# Nanobody design against a Lachnospiraceae DUF3310 domain-containing protein

Target, a DUF3310 domain-containing protein from Lachnospiraceae: MKEIRPDHYKQTSLECFSVMKLFLGKRGFVAFCMGNVFKYLWRHEAKNGQEDVDKAGTYLMQLNDMKKHGELAKSDERKLESLMELYRKESEKYAQS

Starting nanobody, numbered sequentially along the chain: QVQLVESGGGLVQAGGSLRLSCAASGFAVRYQAMYWYRQAPGKEREWVAAIFGSKGSTEYADSVKGRFTISRDNAKNTVYLQMNSLKPEDTAVYYCYVLRAEEYWGQGTQVTVSA

Predicted complex (target, then binder):
């Protein structure tokens, strides 16, 4: 008989991305991450400020990891480069306040 | 240019403590999410802890929660990882990490915990 501890080792927000990638598949996960990066970088000044920029960063980390493993199409790599530069610029707004 | 330099690793007995440092240059740690990762021999690099730029809020992997603390000293532009109650399974090379327009890793610092 096998005992399972289903929730204890799955609870960190960063570790959830691995499960989500498996669930959505590679293309679905890329679209999900890109959409969230765009949303958080679009709205941060009107909503949660630097917290939204930090959240965008976590999705960018996932996309960059997929790029390193050869899992992004070339067009998505170009979008990622643009979003990472935007992320850097928006983060710098908080360095000046 | 962005640079991350880790230090503070070493050999310690189980139950002991170490404090790792990550000295950053080329950006202010105050305004940037910063992360610690580790890689044990024969295993994939795994996330350990994060400190976020907004409120300095922190998150930890379950395997280290309650034992490790990430913090920062903005005047020294340095991020720390205080590791308490160390176990042999904490043995790994520990890396500091930041994402900006590209990802940046430090060179790593070896932590070895003997039984």
């Amino acid at each position: 008989m096998k005992e399972i501890r289903p929730d204890h080792y799955k609870q960190t927000s960063l570790e959830c991305f691995s499960v989500m990638k498996l669930f959505l598949g590679k293309r679905g996960f890329v679209a999900f991450c890109m959409g969230n990066v765009f949303k958080y970088l679009w709205r941060h000044e009107a909503k949660n400020g630097q917290e939204d920029v930090d959240k965008a960063g976590t999705y960018l980390m996932q996309l960059n990891d997929m790029k390193k493993h050869g899992e992004l199409a070339k067009s998505d790599e170009r979008k990622l480069e643009s979003l990472m530069e935007l992320y850097r610029k928006e983060s710098e707004k908080y360095a000046q306040s | 240019q962005v640079q991350l330099v880790e230090s503070g690793g070493g050999l310690v007995q189980a139950g002991g403590s170490l404090r790792l440092s990550c000295a950053a240059s080329g950006f202010a740690v105050r305004y940037q999410a910063m992360y610690w990762y580790r890689q044990a021999p024969g295993k994939e690099r795994e996330w350990v802890a994060a400190i976020f730029g907004s409120k300095g809020s922190t998150e930890y992997a379950d395997s280290v929660k309650g034992r490790f603390t990430i913090s920062r000293d903005n005047a020294k532009n340095t991020v720390y990882l205080q590791m308490n109650s160390l176990k042999p399974e904490d043995t790994a090379v520990y890396y500091c990490y930041v994402l900006r327009a590209e990802e940046y890793w430090g060179q790593g610092t070896q932590v070895t915990v003997s039984a």

All structures and changes in binding described here were predicted by a computational model, and none was measured.

## The CDR1 and CDR3 contacts

Predicted binding worsened with Q32H. The binder's Q32, in CDR1, had formed a hydrogen bond to target Y87, and with histidine there the model could not place the binder reliably. The ring may have fitted less well than the flexible glutamine, but no dependable structure supported that inference. The starting design remained the running best.

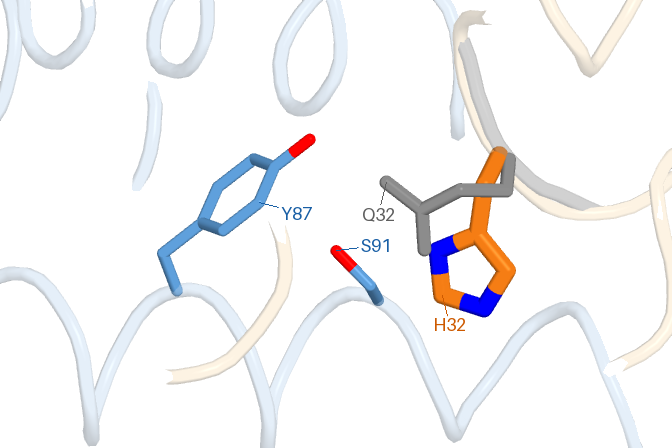
Q32H is shown near target Y87 and S91, with the old side chain in gray, the new one in orange and the target's residues in blue. Each close-up shows one of several predicted models, with close polar atoms joined by dashes; the description keeps to bonds found in a majority of the models.

When Y97W/L99F was modeled, the complex was strongly destabilized. In the binder's CDR3, Y97 had rested against target M61, and L99 against L60, M61 and M84. The variant had no trustworthy binding arrangement. Two larger side chains may have crowded this hydrophobic patch, although neither could be blamed individually. Both replacements were dropped.

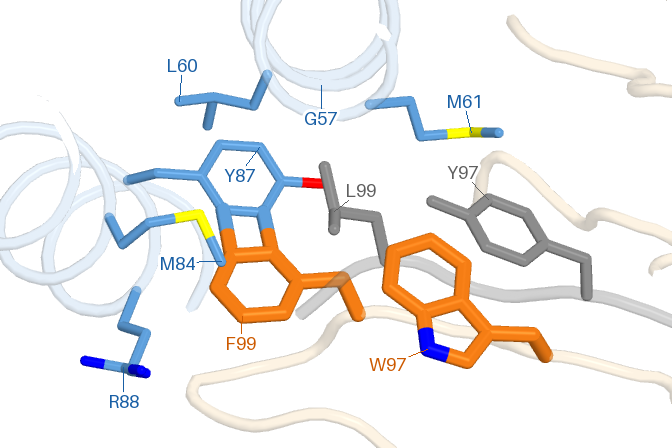
Y97W/L99F is shown with target G57, L60, M61, M84, Y87 and R88.

The CDR1 pair F27E/Y31K raised the predicted affinity. Binder position 27 had no persistent contact with the target before or after. K31 kept the backbone hydrogen bond to target Q50 but gave up the tyrosine's contacts with Y94 and A95.

Elsewhere, binder E44 gained a hydrogen bond to target H69, and binder L99 reached target G57. Binder E103 traded its hydrogen bond to target N64 for simple contact and fitted less closely against K68. The bond from binder Q32 to target Y87 also disappeared, so it was evidently dispensable. These mixed changes did not clearly explain the gain, and the pair was carried forward together.

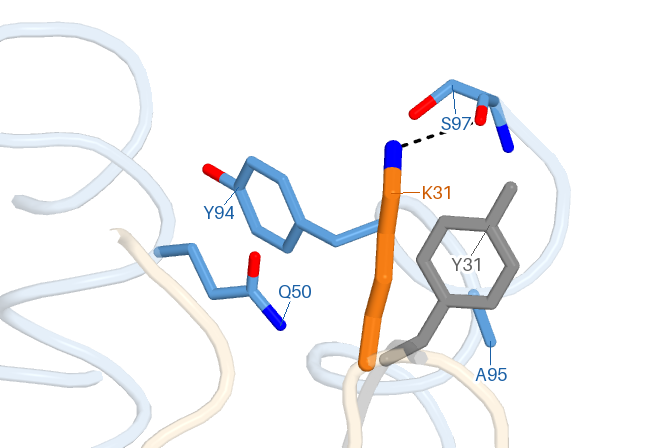
Y31K is shown with target Q50, Y94, A95 and S97.

## Around target D54 and M61

The F52Y/Y97R variant's affinity was estimated to be higher than that of the running best. In CDR2, the binder's Y52 stayed against target D54 but lost the phenylalanine's contact with T58. In CDR3, R97 still lay against target M61, and it added a hydrogen bond to that residue's backbone and a salt bridge to D65.

Arginine plausibly suited this spot because its long stalk can cover a methionine while its charged tip reaches an acid. Binder Y35 and L99 also picked up contacts with target L14 and M61, respectively, while the bond from binder E44 to target H69 was lost. This trial could not divide the credit between the replacements, and both entered the running best.

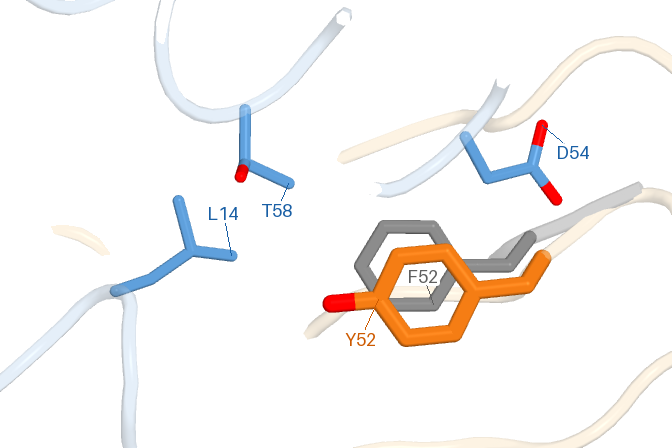
F52Y is shown with target L14, D54 and T58.

A101G was flagged as probably neutral for affinity. The binder's CDR3 alanine had leaned on target R88, whereas glycine only grazed M84 and R88, and binder L99 lost its contact with target M61. The methyl group seemed to contribute little, but removing it offered no advantage, so A101 stayed.

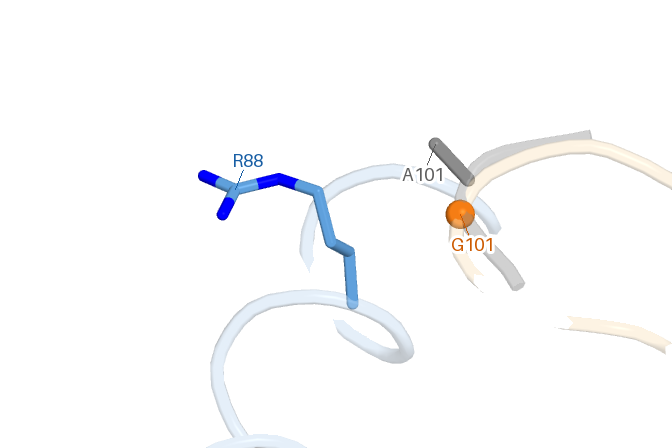
A101G is shown with target R88.

The Y35I variant was expected to bind far more weakly than the running best. The binder's Y35, in CDR1, had spanned target L14 and M61, and with isoleucine the model found no dependable placement. Isoleucine is hydrophobic too, but it is shorter and branches near the backbone, so it probably could not cover the same surface. Tyrosine was retained.

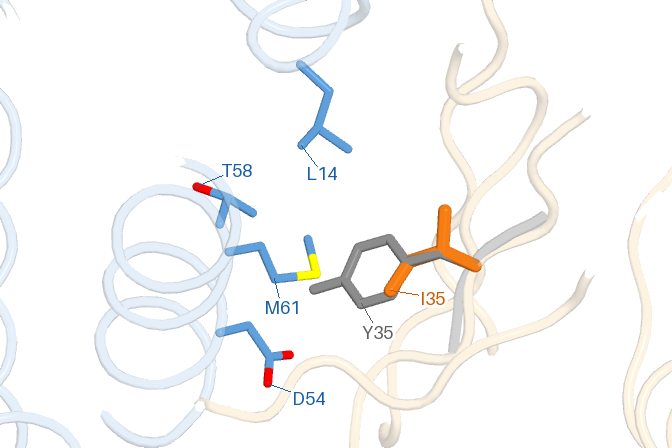
Y35I, laid onto the earlier design's pose, is shown with target L14, D54, T58 and M61.

## The flanking contacts of CDR2 and CDR3

Predicted binding improved with E103D. The binder's CDR3 glutamate had touched target N64 and formed a salt bridge with K68, while sitting near the similarly charged D65. Aspartate lost the salt bridge and remained near D65, but it added a hydrogen bond to N64.

Binder A33 and Y35 also gained contacts with target D54 and T58, respectively, and binder A101 formed a backbone hydrogen bond to target R88. The shorter acid may have let the whole binding face seat better, outweighing the lost ion pair. D103 joined the running best.

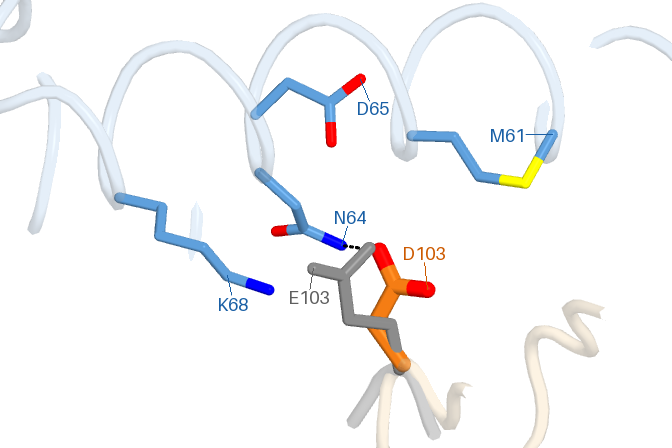
E103D is shown with target M61, N64, D65 and K68.

Modeling E59F/E102I gave a much less stable complex. The binder's E59, in CDR2, had only skimmed target T12, S13 and L14, and phenylalanine settled against Q11 and T12. In CDR3, I102 touched target M61, N64 and M84 but could not keep the glutamate's salt bridge to R88.

Binder A101 lost its backbone bond to that same arginine, while binder Y52 gained contact with target E51. The added nonpolar surface may have been a poor exchange for the polar links to R88, though neither replacement was tested alone. Both were discarded.

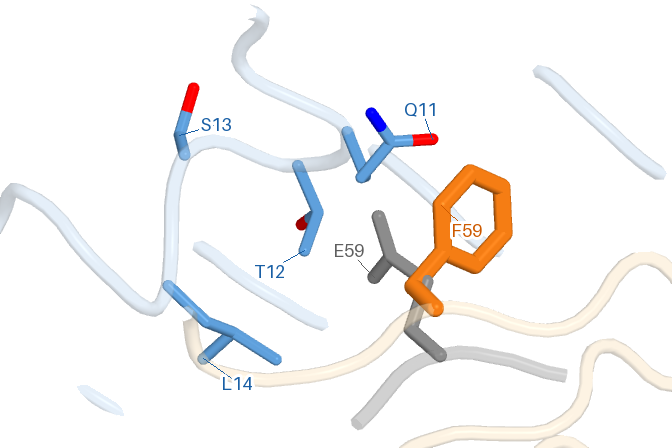
E59F is shown with target Q11, T12, S13 and L14.

R100K left the predicted affinity about the same. At this CDR3 position, both arginine and lysine made only glancing contact with target M84, Y87 and R88. Exchanging one positive side chain for another apparently mattered little with so loose a contact, and the binder kept R100.

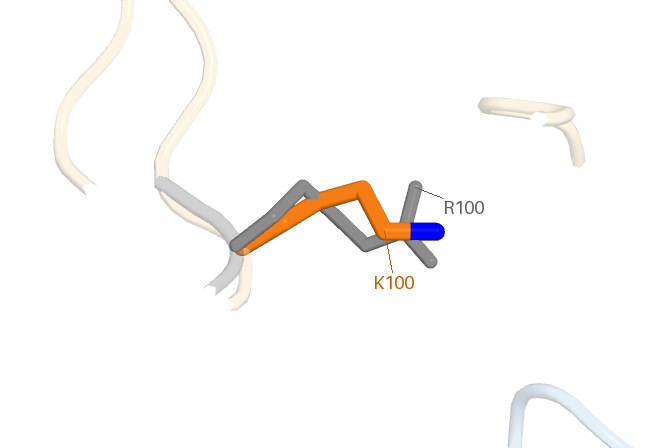
R100K is shown with no target residue close enough to be drawn.

The affinity of A50L/G53D, both in CDR2, was estimated to be lower than that of the running best. The binder's L50 made firmer contact with target L14 than alanine had. D53 touched target Q50, but it lost the glycine's backbone hydrogen bond to target D54 and put a negative charge beside that acid. Repulsion and the missing bond were plausible causes, although a cost from L50 could not be excluded. Neither replacement was kept.

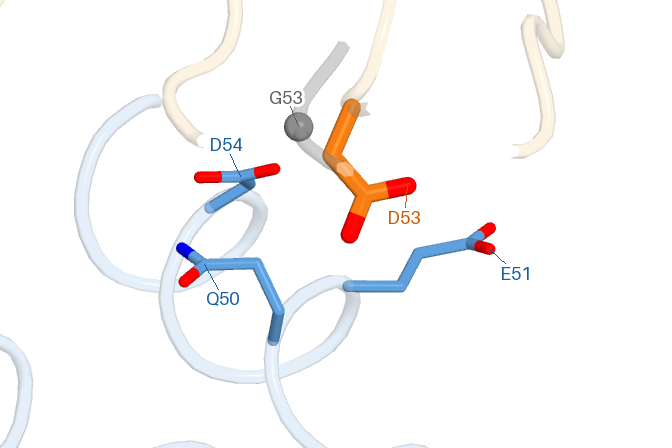
G53D is shown with target Q50, E51 and D54.

## The helical face under binder positions 35, 97 and 99

L99Y was flagged for a large predicted loss of affinity. The binder's leucine had nestled among target G57, L60, M61, M84 and Y87, with a backbone hydrogen bond to Y87. Tyrosine preserved most of this and added contact and a hydrogen bond with N64, but it lost M84.

Its neighbors fared worse: binder R97 lost its bond to the target M61 backbone, and binder A101 and E102 lost their polar links to target R88. The larger ring probably displaced the surrounding loop, so L99 was retained.

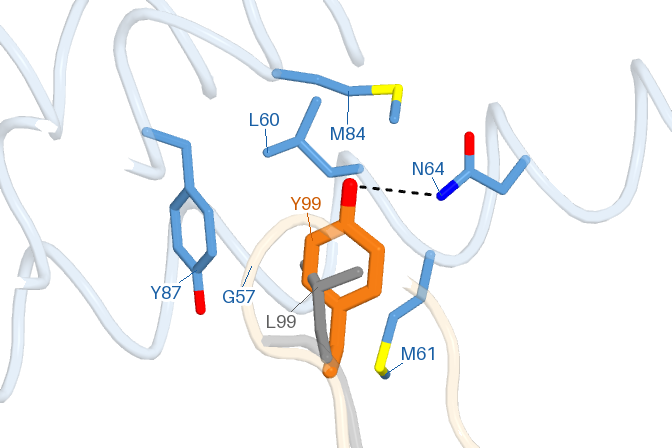
L99Y is shown with target G57, L60, M61, N64, M84 and Y87.

The A33P/R97H variant was expected to bind much more weakly than the running best. In the binder's CDR1, proline touched target D54 as alanine had. H97 still met target M61 but lacked both the hydrogen bond to its backbone and the salt bridge to D65, as might be expected of a shorter, mostly uncharged side chain.

Binder Y35 lost contact with target T58, and binder L99 and A101 lost their backbone bonds to target Y87 and R88. New contacts from binder Y37 to target M61 and from binder R100 to target S91 did not compensate. Proline's share of the loss was unknown, and the pair was set aside.

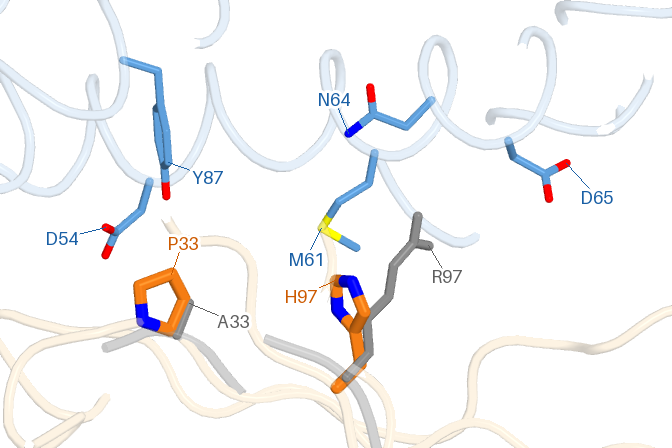
A33P/R97H is shown with target D54, M61, N64, D65 and Y87.

Predicted binding worsened sharply with R97Y, which restored the binder's original residue. Tyrosine kept the contact with target M61 but neither of arginine's polar interactions. Binder A33 and Y35 lost their contacts with target D54 and T58, and binder L99 lost its backbone bond to target Y87.

Binder R30, Q32 and Y37 found new partners in target A95, S91 and M61, respectively, without making up the difference. This single replacement showed that arginine itself mattered in the running best, and suggested that it had contributed to the earlier F52Y/Y97R gain. R97 stayed.

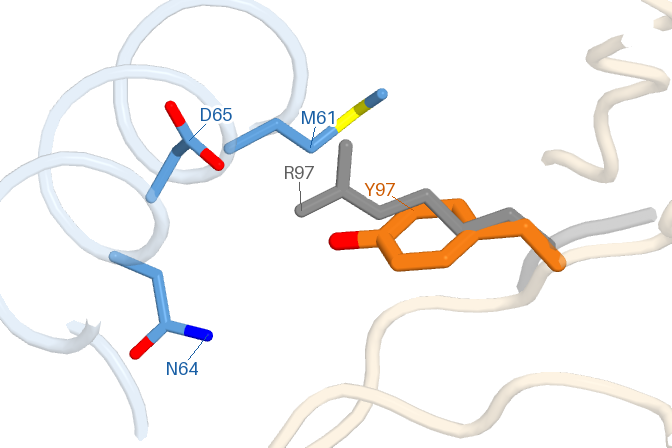
R97Y is shown with target M61, N64 and D65.

When L99D was modeled, the complex was severely destabilized, and no reliable arrangement emerged. The binder's leucine had sat against target G57, L60, M61, M84 and Y87, a largely nonpolar site where burying a carboxylate would probably be costly. Together with L99Y, this suggested that both size and hydrophobicity mattered. Leucine was kept.

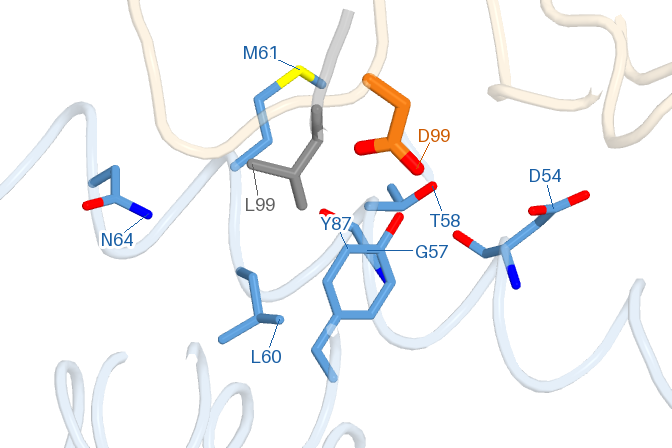
L99D is shown with target D54, G57, T58, L60, M61, N64 and Y87.

Y35S greatly lowered the predicted affinity. The binder's tyrosine had covered target L14, T58 and M61, whereas serine held no lasting contact and the binder shifted on the target. Binder R97 lost its bond to the target M61 backbone, and binder L99 came away from target G57 and L60.

In the new position, binder S57 bonded to target E51, and binder A101 met target L60 and N64. The ring therefore seemed to help position the whole binder, and the replacement was rejected.

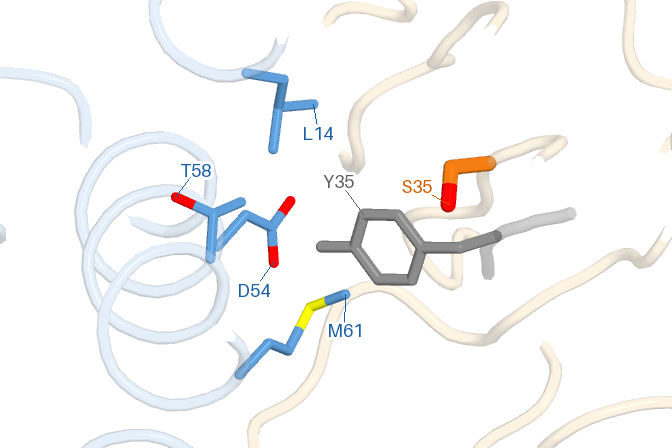
Y35S is shown with target L14, D54, T58 and M61.

The Y35T/R100I variant's affinity was estimated to be far below that of the running best. The binder's T35 only brushed target M61, leaving L14 and T58, while I100 stayed as loosely engaged with target M84, Y87 and R88 as arginine had been. Binder Y52 reached target T58 and binder S57 bonded to target E51, but binder D103 fitted less closely against target N64. The other replacements at position 35 made the missing ring the likelier cause, although R100I was never isolated. Neither was adopted.

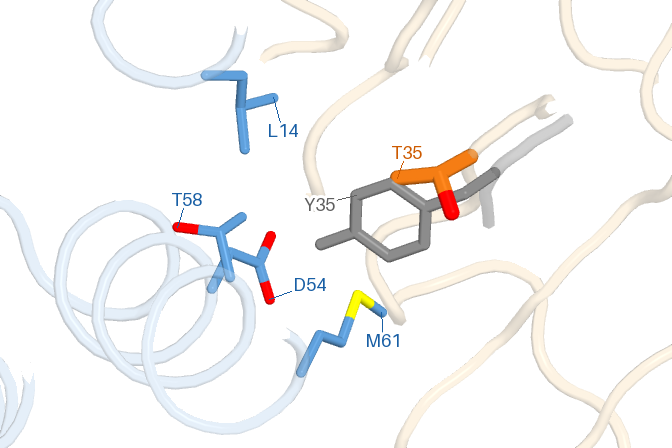
Y35T is shown with target L14, D54, T58 and M61.

## The resulting interface

The best design overall carried F27E/Y31K/F52Y/Y97R/E103D. Its predicted binding was far better than that of the starting nanobody, and its interface was modeled with confidence.

Best design: QVQLVESGGGLVQAGGSLRLSCAASGEAVRKQAMYWYRQAPGKEREWVAAIYGSKGSTEYADSVKGRFTISRDNAKNTVYLQMNSLKPEDTAVYYCRVLRAEDYWGQGTQVTVSA

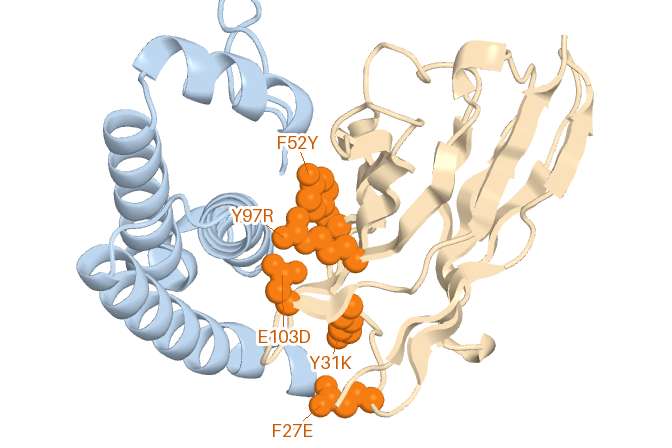
The whole final complex is shown with the target in pale blue, the binder in pale orange and the side chains that differ from the start as orange spheres.

The predictions favored a binder anchored around target M61 by positions 35, 97 and 99. Position 35 did best with tyrosine spanning target L14, T58 and M61, and poorly with shorter side chains, whether polar or hydrophobic. Position 97 favored arginine, which could lie along target M61, bond to its backbone and pair with D65. Position 99 favored the moderate, nonpolar bulk of leucine against target G57, L60, M61, M84 and Y87, over either tyrosine or a charged aspartate.

Around that core, the predictions preferred the short acid D103 beside target N64, and Q32 over histidine. Paired replacements gave more tentative support for keeping binder E102 opposite target R88 and binder G53, with no added negative charge, beside target D54. Binder positions 100 and 101 tolerated conservative changes. The main thing to avoid was gaining a local contact at the expense of the central packing or the polar links to target M61, D65 and R88.